# An antibody Fv against a DUF488 family protein

The target was a DUF488 family protein from Gordonia neofelifaecis, possibly a single domain of it. The site was a patch of short helices and loops, and the binder was an antibody Fv with a heavy chain (HC) and a light chain (LC). All structures and outcomes described here were predicted by a model, and none was measured.

Target sequence: MITVSTCSFREYRPHMGVPVRTSVGAAKWFPHDVTEWPATYPRWSWVRTLDEPEYRTRYMAMLDARRDTIRAELDAFHSAGQPVCLLCHCNLAKPGAWCHRRLLAEYLGTAFGLTVPELGATATPW

Starting design: VH: EVQLVQSGAEVKKPGESLRISCKGSGYDFSKDYYTWVRQMPGKGLEWMGRIDAILSEINYSPSFQGHVTISADKSISTAYLQWSSLKASDTAMYYCARGRSEDPDIFPYWGQGTLVTVSS VL: DIQMTQSPSSLSASVGDRVTITCRASQSIKKALNWYQQKPGKAPKLLIYAAKDLQSGVPSRFSGSGSGTDFTLTISSLQPEDFATYYCQQSYDENDITFGQGTKVEIK

Predicted starting complex, target first:
């Protein structure tokens, strides 16, 4: 079973696994080569035009429409034998914060039975 | 600089096939969505559909589903719109458009248009 | 299908006039409303996105407002180069993007 976690770009450290970007917005200051995962990219306009319940509904539907692609890409990560850390910019330490990377973690749990912990400042230490 | 350059005007007869093109430059084509928009003579704008060039996902307007084919070739940064059998009612200006990389359905970038004339 | 209805279909105004164009959606589209200008023989040009945000390079005399079903494009002081047809477009239904029918603005 593949090991998958989530983190912000700012809190990522190399021991967390292969850094995988889950949004269009790159962190240009980020010093590590990042693997892109376009199937997981939410639309930026959703943040500007939707509230969280509708954002969640659309993001989950988008992921499920890509279920077979996501399954195949997870299998490829697993075959490479390294844990992966799914990254985006969001600061989850702020009160009331929510982020698509937490929604993605939820999807991977319900769709594929994965446990996907957050490794950032708001997470339990390992 | 983002540019979208479309293929030239076409004069066709009903029943003929046609493929028109939209070549993008000044950005990473592999991270983008291409959209086709029809404008019939003297009429407004109609969204025909969109292709995600990375994921090869296509979304058609219900009005155009089954009537046209949208495709892309990443190796030459080109999107296509194709008819297997043209009708006179296909006479129109056809635009390609591109969103910003994260906003596929907001169109700051447009091609110059391709006029398609279909007459018997 | 989300129908977008613009009002008026056409108008004439003098240079310096305040011009208001409205767009009504058949259902709530939240703030997912964009405005375009099209001059004869030219491709459309994006003016406003997300109901109120001004596209880069667009003069500040253009502004947008509204949410839900009712939206407005305002030109605060009409200039000679503003004669064109204006279109609203919803980007809320990602599977069926639709445009309004257009509003032709003529300069007296």
């Amino acid at each position: 079973m593949i090991t998958v976690s989530t983190c912000s770009f700012r809190e990522y450290r190399p021991h967390m696994g292969v850094p995988v970007r889950t949004s269009v917005g790159a962190a240009k200051w980020f010093p590590h080569d990042v693997t892109e995962w376009p199937a997981t990219y939410p639309r930026w306009s959703w943040v500007r035009t939707l509230d969280e319940p509708e954002y969640r509904t659309r993001y989950m539907a988008m992921l499920d429409a890509r279920r077979d692609t996501i399954r195949a890409e997870l299998d490829a990560f697993h075959s490479a034998g390294q844990p992966v850390c799914l990254l985006c910019h969001c600061n989850l330490a702020k009160p009331g914060a929510w982020c698509h990377r937490r929604l993605l973690a939820e999807y991977l749990g319900t769709a594929f039975g994965l446990t996907v912990p957050e490794l950032g400042a708001t997470a339990t230490p390992w | 600089e983002v540019q979208l350059v479309q293929s030239g005007a076409e004069v066709k007869k009903p029943g003929e096939s046609l493929r028109i093109s939209c070549k993008g430059s000044g950005y990473d084509f592999s991270k983008d969505y291409y959209t086709w928009v029809r404008q019939m003579p003297g009429k407004g704008l109609e969204w025909m559909g969109r292709i995600d060039a990375i994921l090869s996902e296509i979304n058609y307007s219900p009005s155009f589903q089954g009537h046209v084919t949208i495709s892309a070739d990443k190796s030459i940064s080109t999107a296509y719109l194709q008819w297997s059998s043209l009708k006179a009612s296909d006479t129109a200006m056809y635009y390609c458009a591109r969103g910003r990389s994260e906003d596929p359905d907001i169109f700051p970038y447009w091609g110059q248009g391709t006029l398609v004339t279909v007459s018997s | 299908d989300i129908q977008m209805t613009q009002s008026p279909s056409s108008l004439s105004a003098s240079v310096g006039d305040r011009v208001t164009i409205t767009c009504r959606a058949s259902q709530s589209i939240k703030k997912a409303l964009n405005w375009y200008q099209q001059k004869p023989g030219k491709a459309p040009k994006l003016l406003i996105y997300a109901a109120k945000d001004l596209q880069s390079g667009v003069p500040s005399r253009f502004s947008g407002s509204g949410s839900g079903t009712d939206f407005t494009l305002t030109i605060s002081s009409l200039q000679p180069e503003d004669f064109a047809t204006y279109y609203c477009q919803q980007s809320y239904d990602e599977n069926d993007i639709t445009f309004g029918q257009g509003t032709k603005v003529e300069i007296k």

The site included Pro38, Ala39, Trp44, Ser45, Trp46, Arg48, Thr49, Glu54, Arg58 and Arg66 in helices, and Val24, Glu36, Pro42, Arg43, Leu50 and Asp51 in loops. Residues marked HC or LC belong to the binder and unmarked ones to the target. Numbering runs sequentially along each chain, not by an antibody scheme. Each round edited the best design so far and was compared with it.

## Round 1: LC K30S/D96L

LC Lys30, in CDR-L1, formed a salt bridge with Glu54, while LC Asp96, in CDR-L3, had no stable contact. LC K30S/D96L: a much worse predicted binder, so the start was retained. The complex could not be modelled reliably. Losing the bridge may have mattered, but so may the change at LC 96.

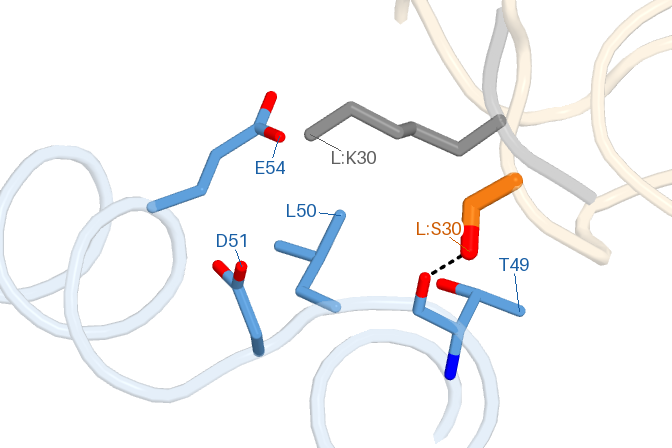
LC K30S near the target's Thr49, Leu50, Asp51 and Glu54, with the old side chain gray, the new one orange and target residues blue. Here and below, any dashes link polar atoms that lie close in one sampled model; a bond that most other predictions lack is treated as absent in the text.

## Round 2: LC K30I/Y49K/Y92N

LC Lys30 paired with Glu54, and framework LC Tyr49 grazed Arg48. LC Tyr92 lay against Leu50, Glu54 and Arg58 and hydrogen-bonded to the last two. Against the best design so far, this variant's predicted binding was judged far worse, and it was dropped. Its placement was uncertain. Removing both partners of Glu54, along with a broad aromatic surface, was a plausible cause.

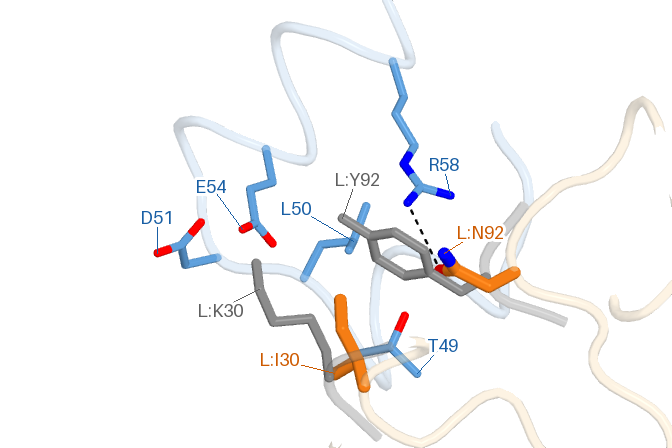
LC Y92N and LC K30I beside Thr49, Leu50, Asp51, Glu54 and Arg58.

## Round 3: HC R50D

HC Arg50, in CDR-H2, sat close to the like-charged Arg43. With aspartate there, modelled binding was far weaker than that of the best design so far, and the edit was discarded. No dependable complex emerged, and the contacts did not explain why relieving an apparent repulsion hurt. The arginine may have supported the binder's own loops.

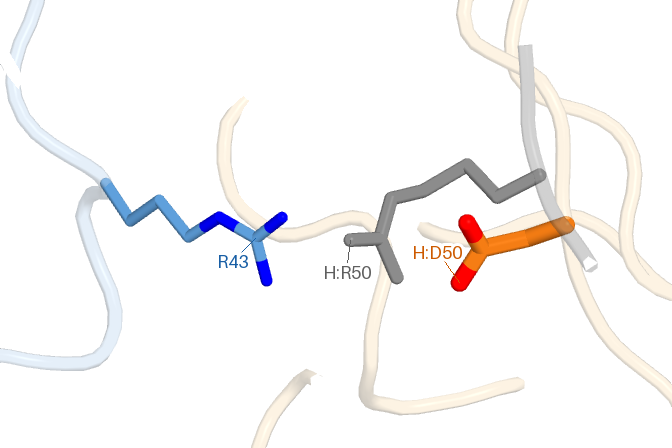
HC R50D next to Arg43.

## Round 4: HC S101Y, LC E94F

HC Ser101, in CDR-H3, brushed Val24. LC Glu94 formed salt bridges with Arg43 and Arg58, hydrogen-bonded to Trp46 and packed against Arg43 and Trp46. The substitutions sharply reduced predicted affinity and were not kept. The new contacts could not be established. Phenylalanine could replace none of the glutamate's polar bonds, a likely cost, although the tyrosine may have contributed.

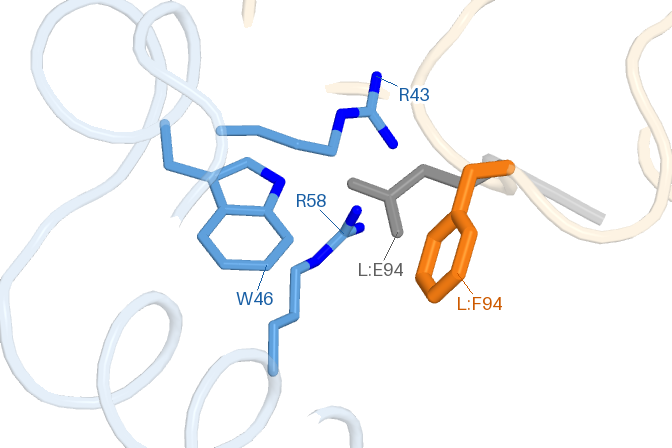
LC E94F among Arg43, Trp46 and Arg58.

## Round 5: HC D103N

HC Asp103 rested on Trp44 and hydrogen-bonded to the backbone of Ser45. Adding HC D103N was expected to make binding much weaker, so the aspartate stayed. The model gave no trustworthy arrangement. Since asparagine is almost the same size, the charged carboxylate, a stronger hydrogen-bond acceptor, was probably what mattered.

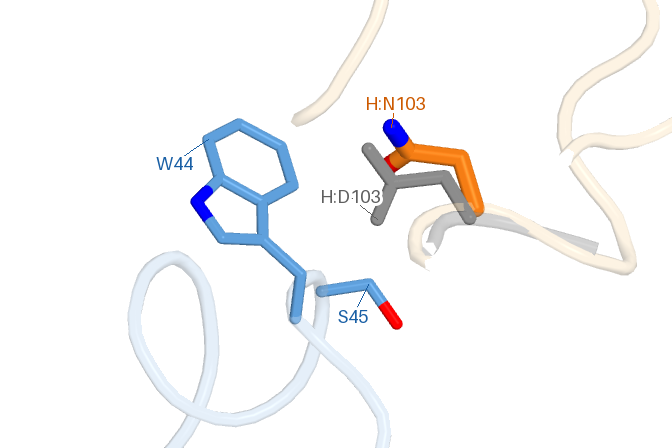
HC D103N beside Trp44 and Ser45.

## Round 6: HC I54T/S101G, LC K30L

HC Ile54 packed against Pro38, HC Ser101 skimmed Val24, and LC Lys30 bridged to Glu54. The three edits together: a worse predicted binder, which was set aside. With no reliable structure, the loss could not be divided among reduced packing, a more flexible CDR-H3 and the missing charge.

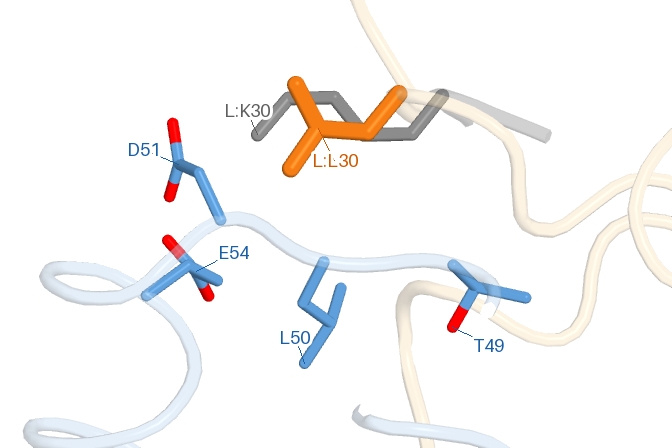
LC K30L near Thr49, Leu50, Asp51 and Glu54.

## Round 7: HC S101D

HC Ser101 made only its marginal contact with Val24. The aspartate variant was compared with the best design so far, and its computed binding was judged worse. It was dropped. Its position on the target was unresolved, but another negative charge in this acidic loop may have been unwelcome near Val24 and Glu36.

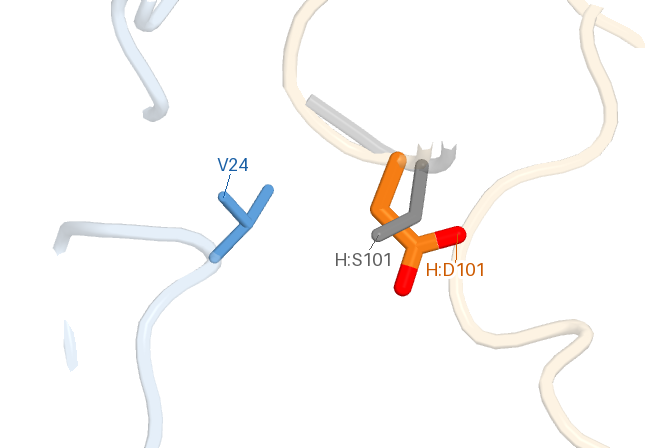
HC S101D next to Val24.

## Round 8: HC D105N, LC Y92H

HC Asp105 formed a salt bridge with Arg43, and LC Tyr92 covered Leu50, Glu54 and Arg58. This variant's predicted binding was weaker than that of the best design so far, which remained the start. The modelled complex was again doubtful. Neutralizing the aspartate or shrinking the ring could each have been responsible.

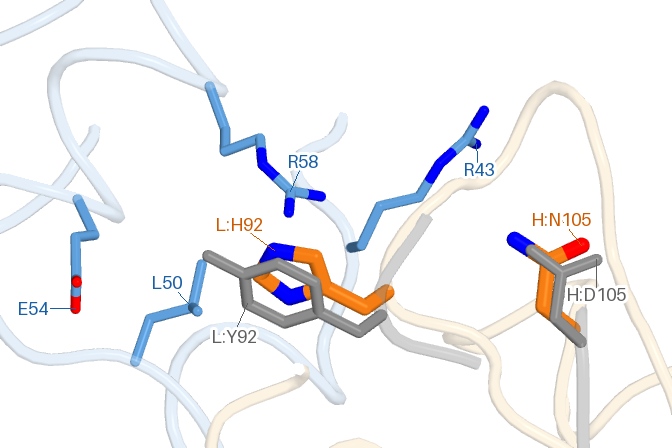
LC Y92H and HC D105N with Arg43, Leu50, Glu54 and Arg58.

## Round 9: HC D52Y

HC Asp52, in CDR-H2, only just reached Arg66. The HC D52Y substitution enhanced predicted affinity and was carried forward. The tyrosine packed against Arg66, HC Tyr33 gained a hydrogen bond to the same arginine, and LC Glu94 gained packing against Arg58. Aromatic rings lie well against arginine, and this one probably complemented the salt bridge that HC Glu57 already supplied.

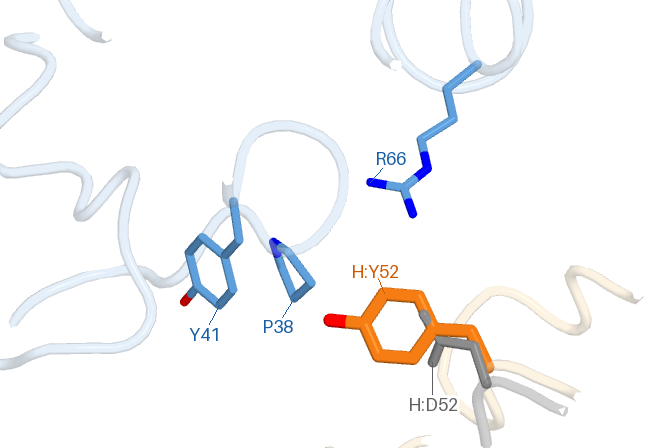
HC D52Y near Pro38, Tyr41 and Arg66.

## Round 10: HC Y52D/I54M

HC Tyr52 lay against Arg66, and HC Ile54 against Pro38. Adding HC Y52D/I54M was expected to weaken binding, and neither edit was kept. The restored aspartate formed a salt bridge with Arg66, and the methionine reached Pro38 and Tyr41, but the HC Tyr33 hydrogen bond and LC Glu94 packing from round 9 disappeared. This again suggested that a ring suited HC 52 better than a charge, though the methionine's effect was not isolated.

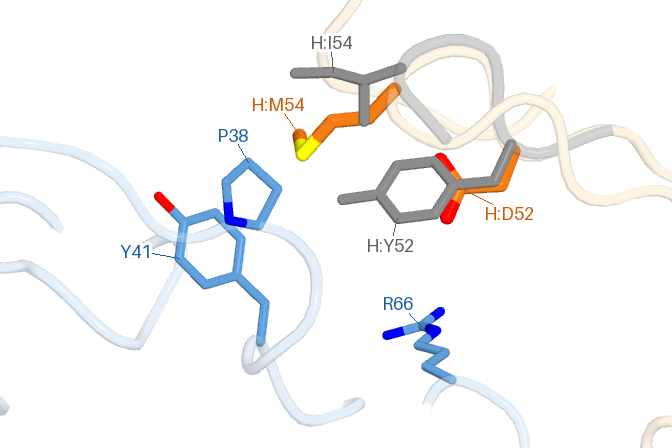
HC Y52D and HC I54M with Pro38, Tyr41 and Arg66.

## Round 11: HC S101R, LC A50W

HC Ser101 grazed Val24, and LC Ala50, in CDR-L2, scarcely met Arg48. HC S101R with LC A50W: a better predicted binder, and both were adopted. The arginine packed against Val24 and bridged to Glu36, despite approaching the like-charged Arg21. The tryptophan covered Ser45 and Arg48. Filling two underused positions apparently outweighed the packing lost between HC Tyr52 and Arg66 and between LC Ala32 and Thr49.

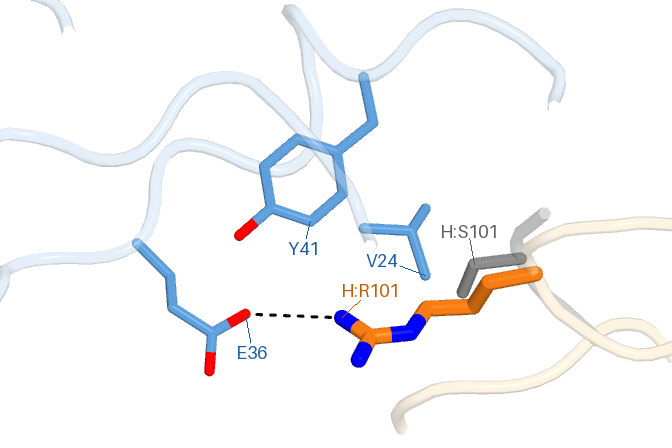
HC S101R near Val24, Glu36 and Tyr41.

## Round 12: HC Y33Q, LC K30I/E94V

HC Tyr33 by then touched Arg66 only lightly. LC Lys30 paired with Glu54, and LC Glu94 engaged Arg43, Trp46 and Arg58. Against the best design so far, the variant's modelled binding was judged worse, and it was discarded. The glutamine made no lasting contact, the isoleucine lay against Thr49, and the valine kept only packing against Arg43. Nonpolar contact probably could not repay the lost salt bridges and hydrogen bond.

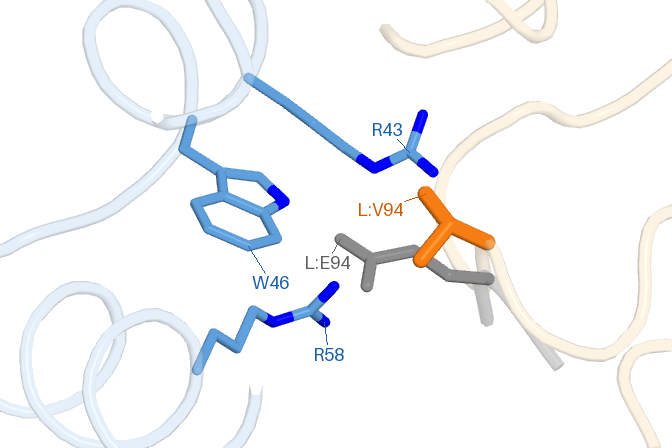
LC E94V among Arg43, Trp46 and Arg58.

## Round 13: HC E102G, LC K30R

HC Glu102 packed against Val24 and Trp44 and made backbone hydrogen bonds with Trp44 and Ser45. LC Lys30 bridged to Glu54. Predicted binding of this variant was stronger than that of the best design so far, so it took over. The glycine kept the backbone bond to Trp44, while the arginine reached both Asp51 and Glu54. HC Asp103 regained its hold on Trp44 and Ser45, and HC Tyr52 returned to Arg66. The wider charge pairing, a better-seated CDR-H3 or both may have helped.

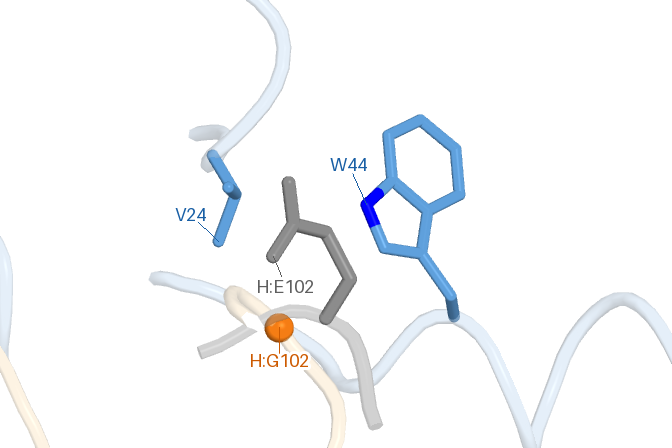
HC E102G beside Val24 and Trp44.

## Round 14: HC I54Q/P104A/P108D

HC Ile54 packed against Pro38 and HC Pro104 against Arg43, while HC Pro108 had no stable contact. The substitutions enhanced computed affinity, and all were kept. The glutamine and alanine packed against the same partners, the aspartate stayed off the target, and LC Glu94 lost its packing against Arg43. These contacts did not explain the gain. Removing the prolines may have let CDR-H3 settle better.

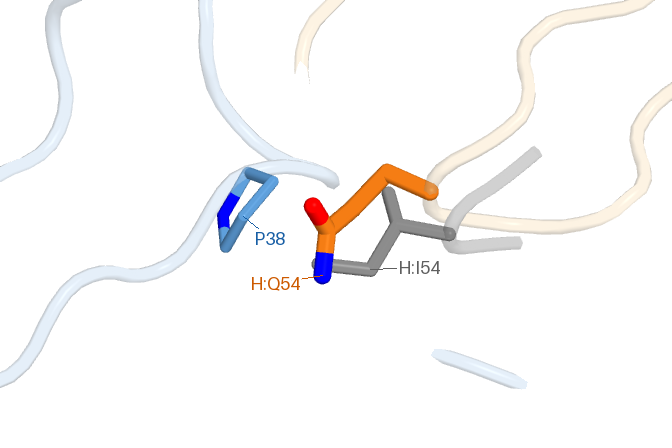
HC I54Q next to Pro38.

## Round 15: HC R101K, LC R30S

HC Arg101 now only brushed Val24 and Trp44, while LC Arg30 bridged to Asp51 and Glu54. Adding these edits was expected to leave binding about the same, so the best design so far stood. The lysine packed against Val24, the serine touched Thr49 and hydrogen-bonded to its backbone, and LC Glu94 regained packing against Arg43. These contacts may have offset the lost bridges. A charge at LC 30 thus seemed dispensable in this setting, a caution against blaming LC K30S alone for round 1.

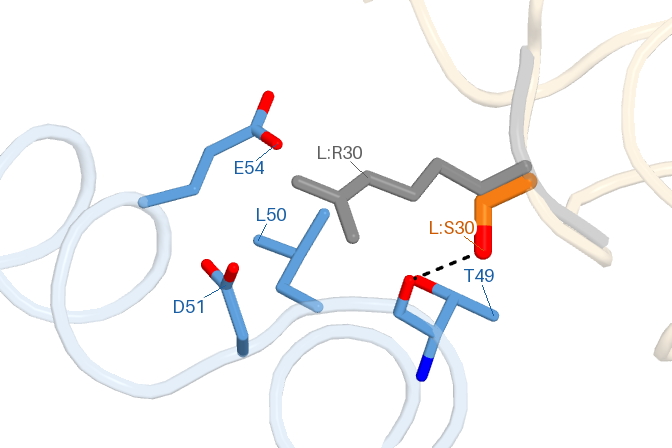
LC R30S near Thr49, Leu50, Asp51 and Glu54.

## Round 16: HC L55F/I106L

HC Leu55 packed against Ala39 and Arg66, and HC Ile106 grazed Ser45. HC L55F/I106L: a worse predicted binder, not carried forward. The phenylalanine added contact with Pro38 and Thr69, but the leucine left the target and LC Trp50 lost a hydrogen bond to Ser45. Disturbance around Ser45 may have outweighed the extra packing, or the ring may have fitted poorly.

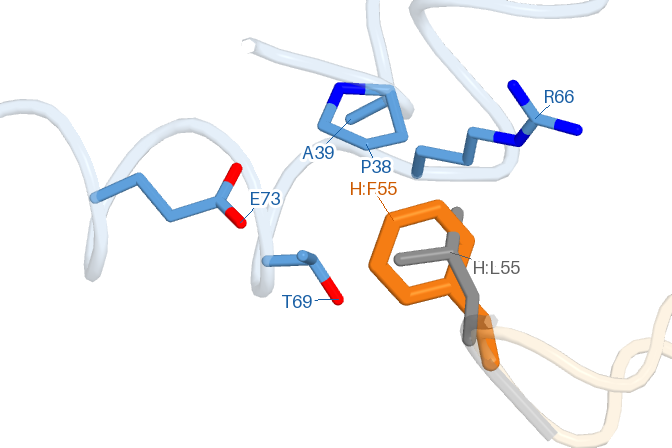
HC L55F among Pro38, Ala39, Arg66, Thr69 and Glu73.

## Round 17: HC K31R/A104I

HC Lys31, in CDR-H1, bridged to Glu36, and HC Ala104 lay against Arg43. Compared with the best design so far, this variant's predicted binding was judged worse, and it was dropped. The arginine kept its bridge but approached Arg21. The isoleucine still touched Arg43, yet HC Asp105 lost its bridge there, and HC Glu57 lost packing against Arg66. Charge repulsion and crowding at Arg43 were both plausible causes.

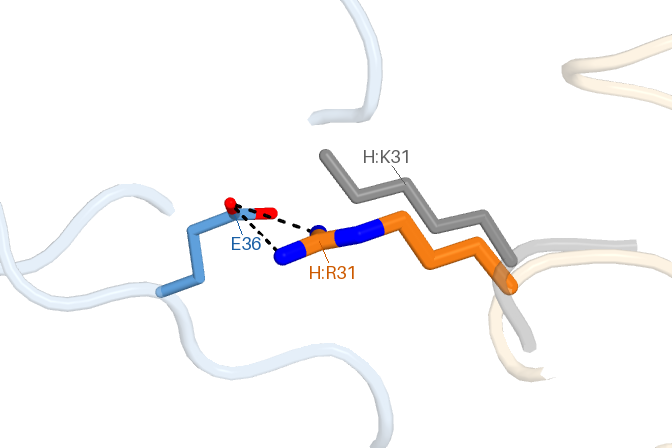
HC K31R next to Glu36.

## The final design

The best design came from round 14 and carried HC D52Y/I54Q/S101R/E102G/P104A/P108D and LC K30R/A50W. It was predicted to bind far better than the start, with a confidently modelled interface.

Final design: VH: EVQLVQSGAEVKKPGESLRISCKGSGYDFSKDYYTWVRQMPGKGLEWMGRIYAQLSEINYSPSFQGHVTISADKSISTAYLQWSSLKASDTAMYYCARGRRGDADIFDYWGQGTLVTVSS VL: DIQMTQSPSSLSASVGDRVTITCRASQSIRKALNWYQQKPGKAPKLLIYWAKDLQSGVPSRFSGSGSGTDFTLTISSLQPEDFATYYCQQSYDENDITFGQGTKVEIK

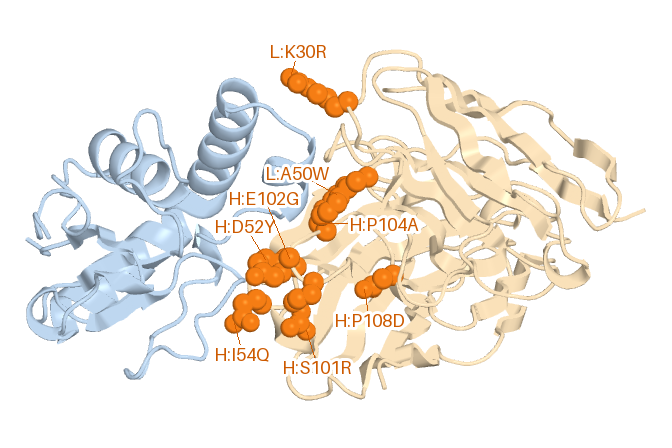
The final complex, with the target pale blue, the binder pale orange and side chains that differ from the start as orange spheres.

## What the target wanted from a binder

The predictions favored acidic side chains at the center of the site: HC Asp103 at Trp44 and Ser45, HC Asp105 at Arg43, and LC Glu94 between Arg43, Trp46 and Arg58. They favored aromatics around these, with HC Tyr52 on Arg66 alongside HC Tyr33 and HC Glu57, LC Trp50 across Trp44, Ser45, Arg48 and Thr49, and LC Tyr92 at Leu50 and Glu54.

Basic residues suited the acidic edges, with HC Lys31 at Glu36 and LC Arg30 at Asp51 and Glu54, although serine appeared workable at LC 30. The favored CDR-H3 had arginine or lysine at HC 101, glycine at HC 102 bonding to Trp44 through its backbone, and a small residue at HC 104.

Single edits argued against asparagine at HC 103 and aspartate at HC 50, 52 or 101. Combined edits argued, less directly, against nonpolar residues at LC 30 or 94, smaller ones at LC 92, a neutral HC 105, and more bulk at HC 55 or 104.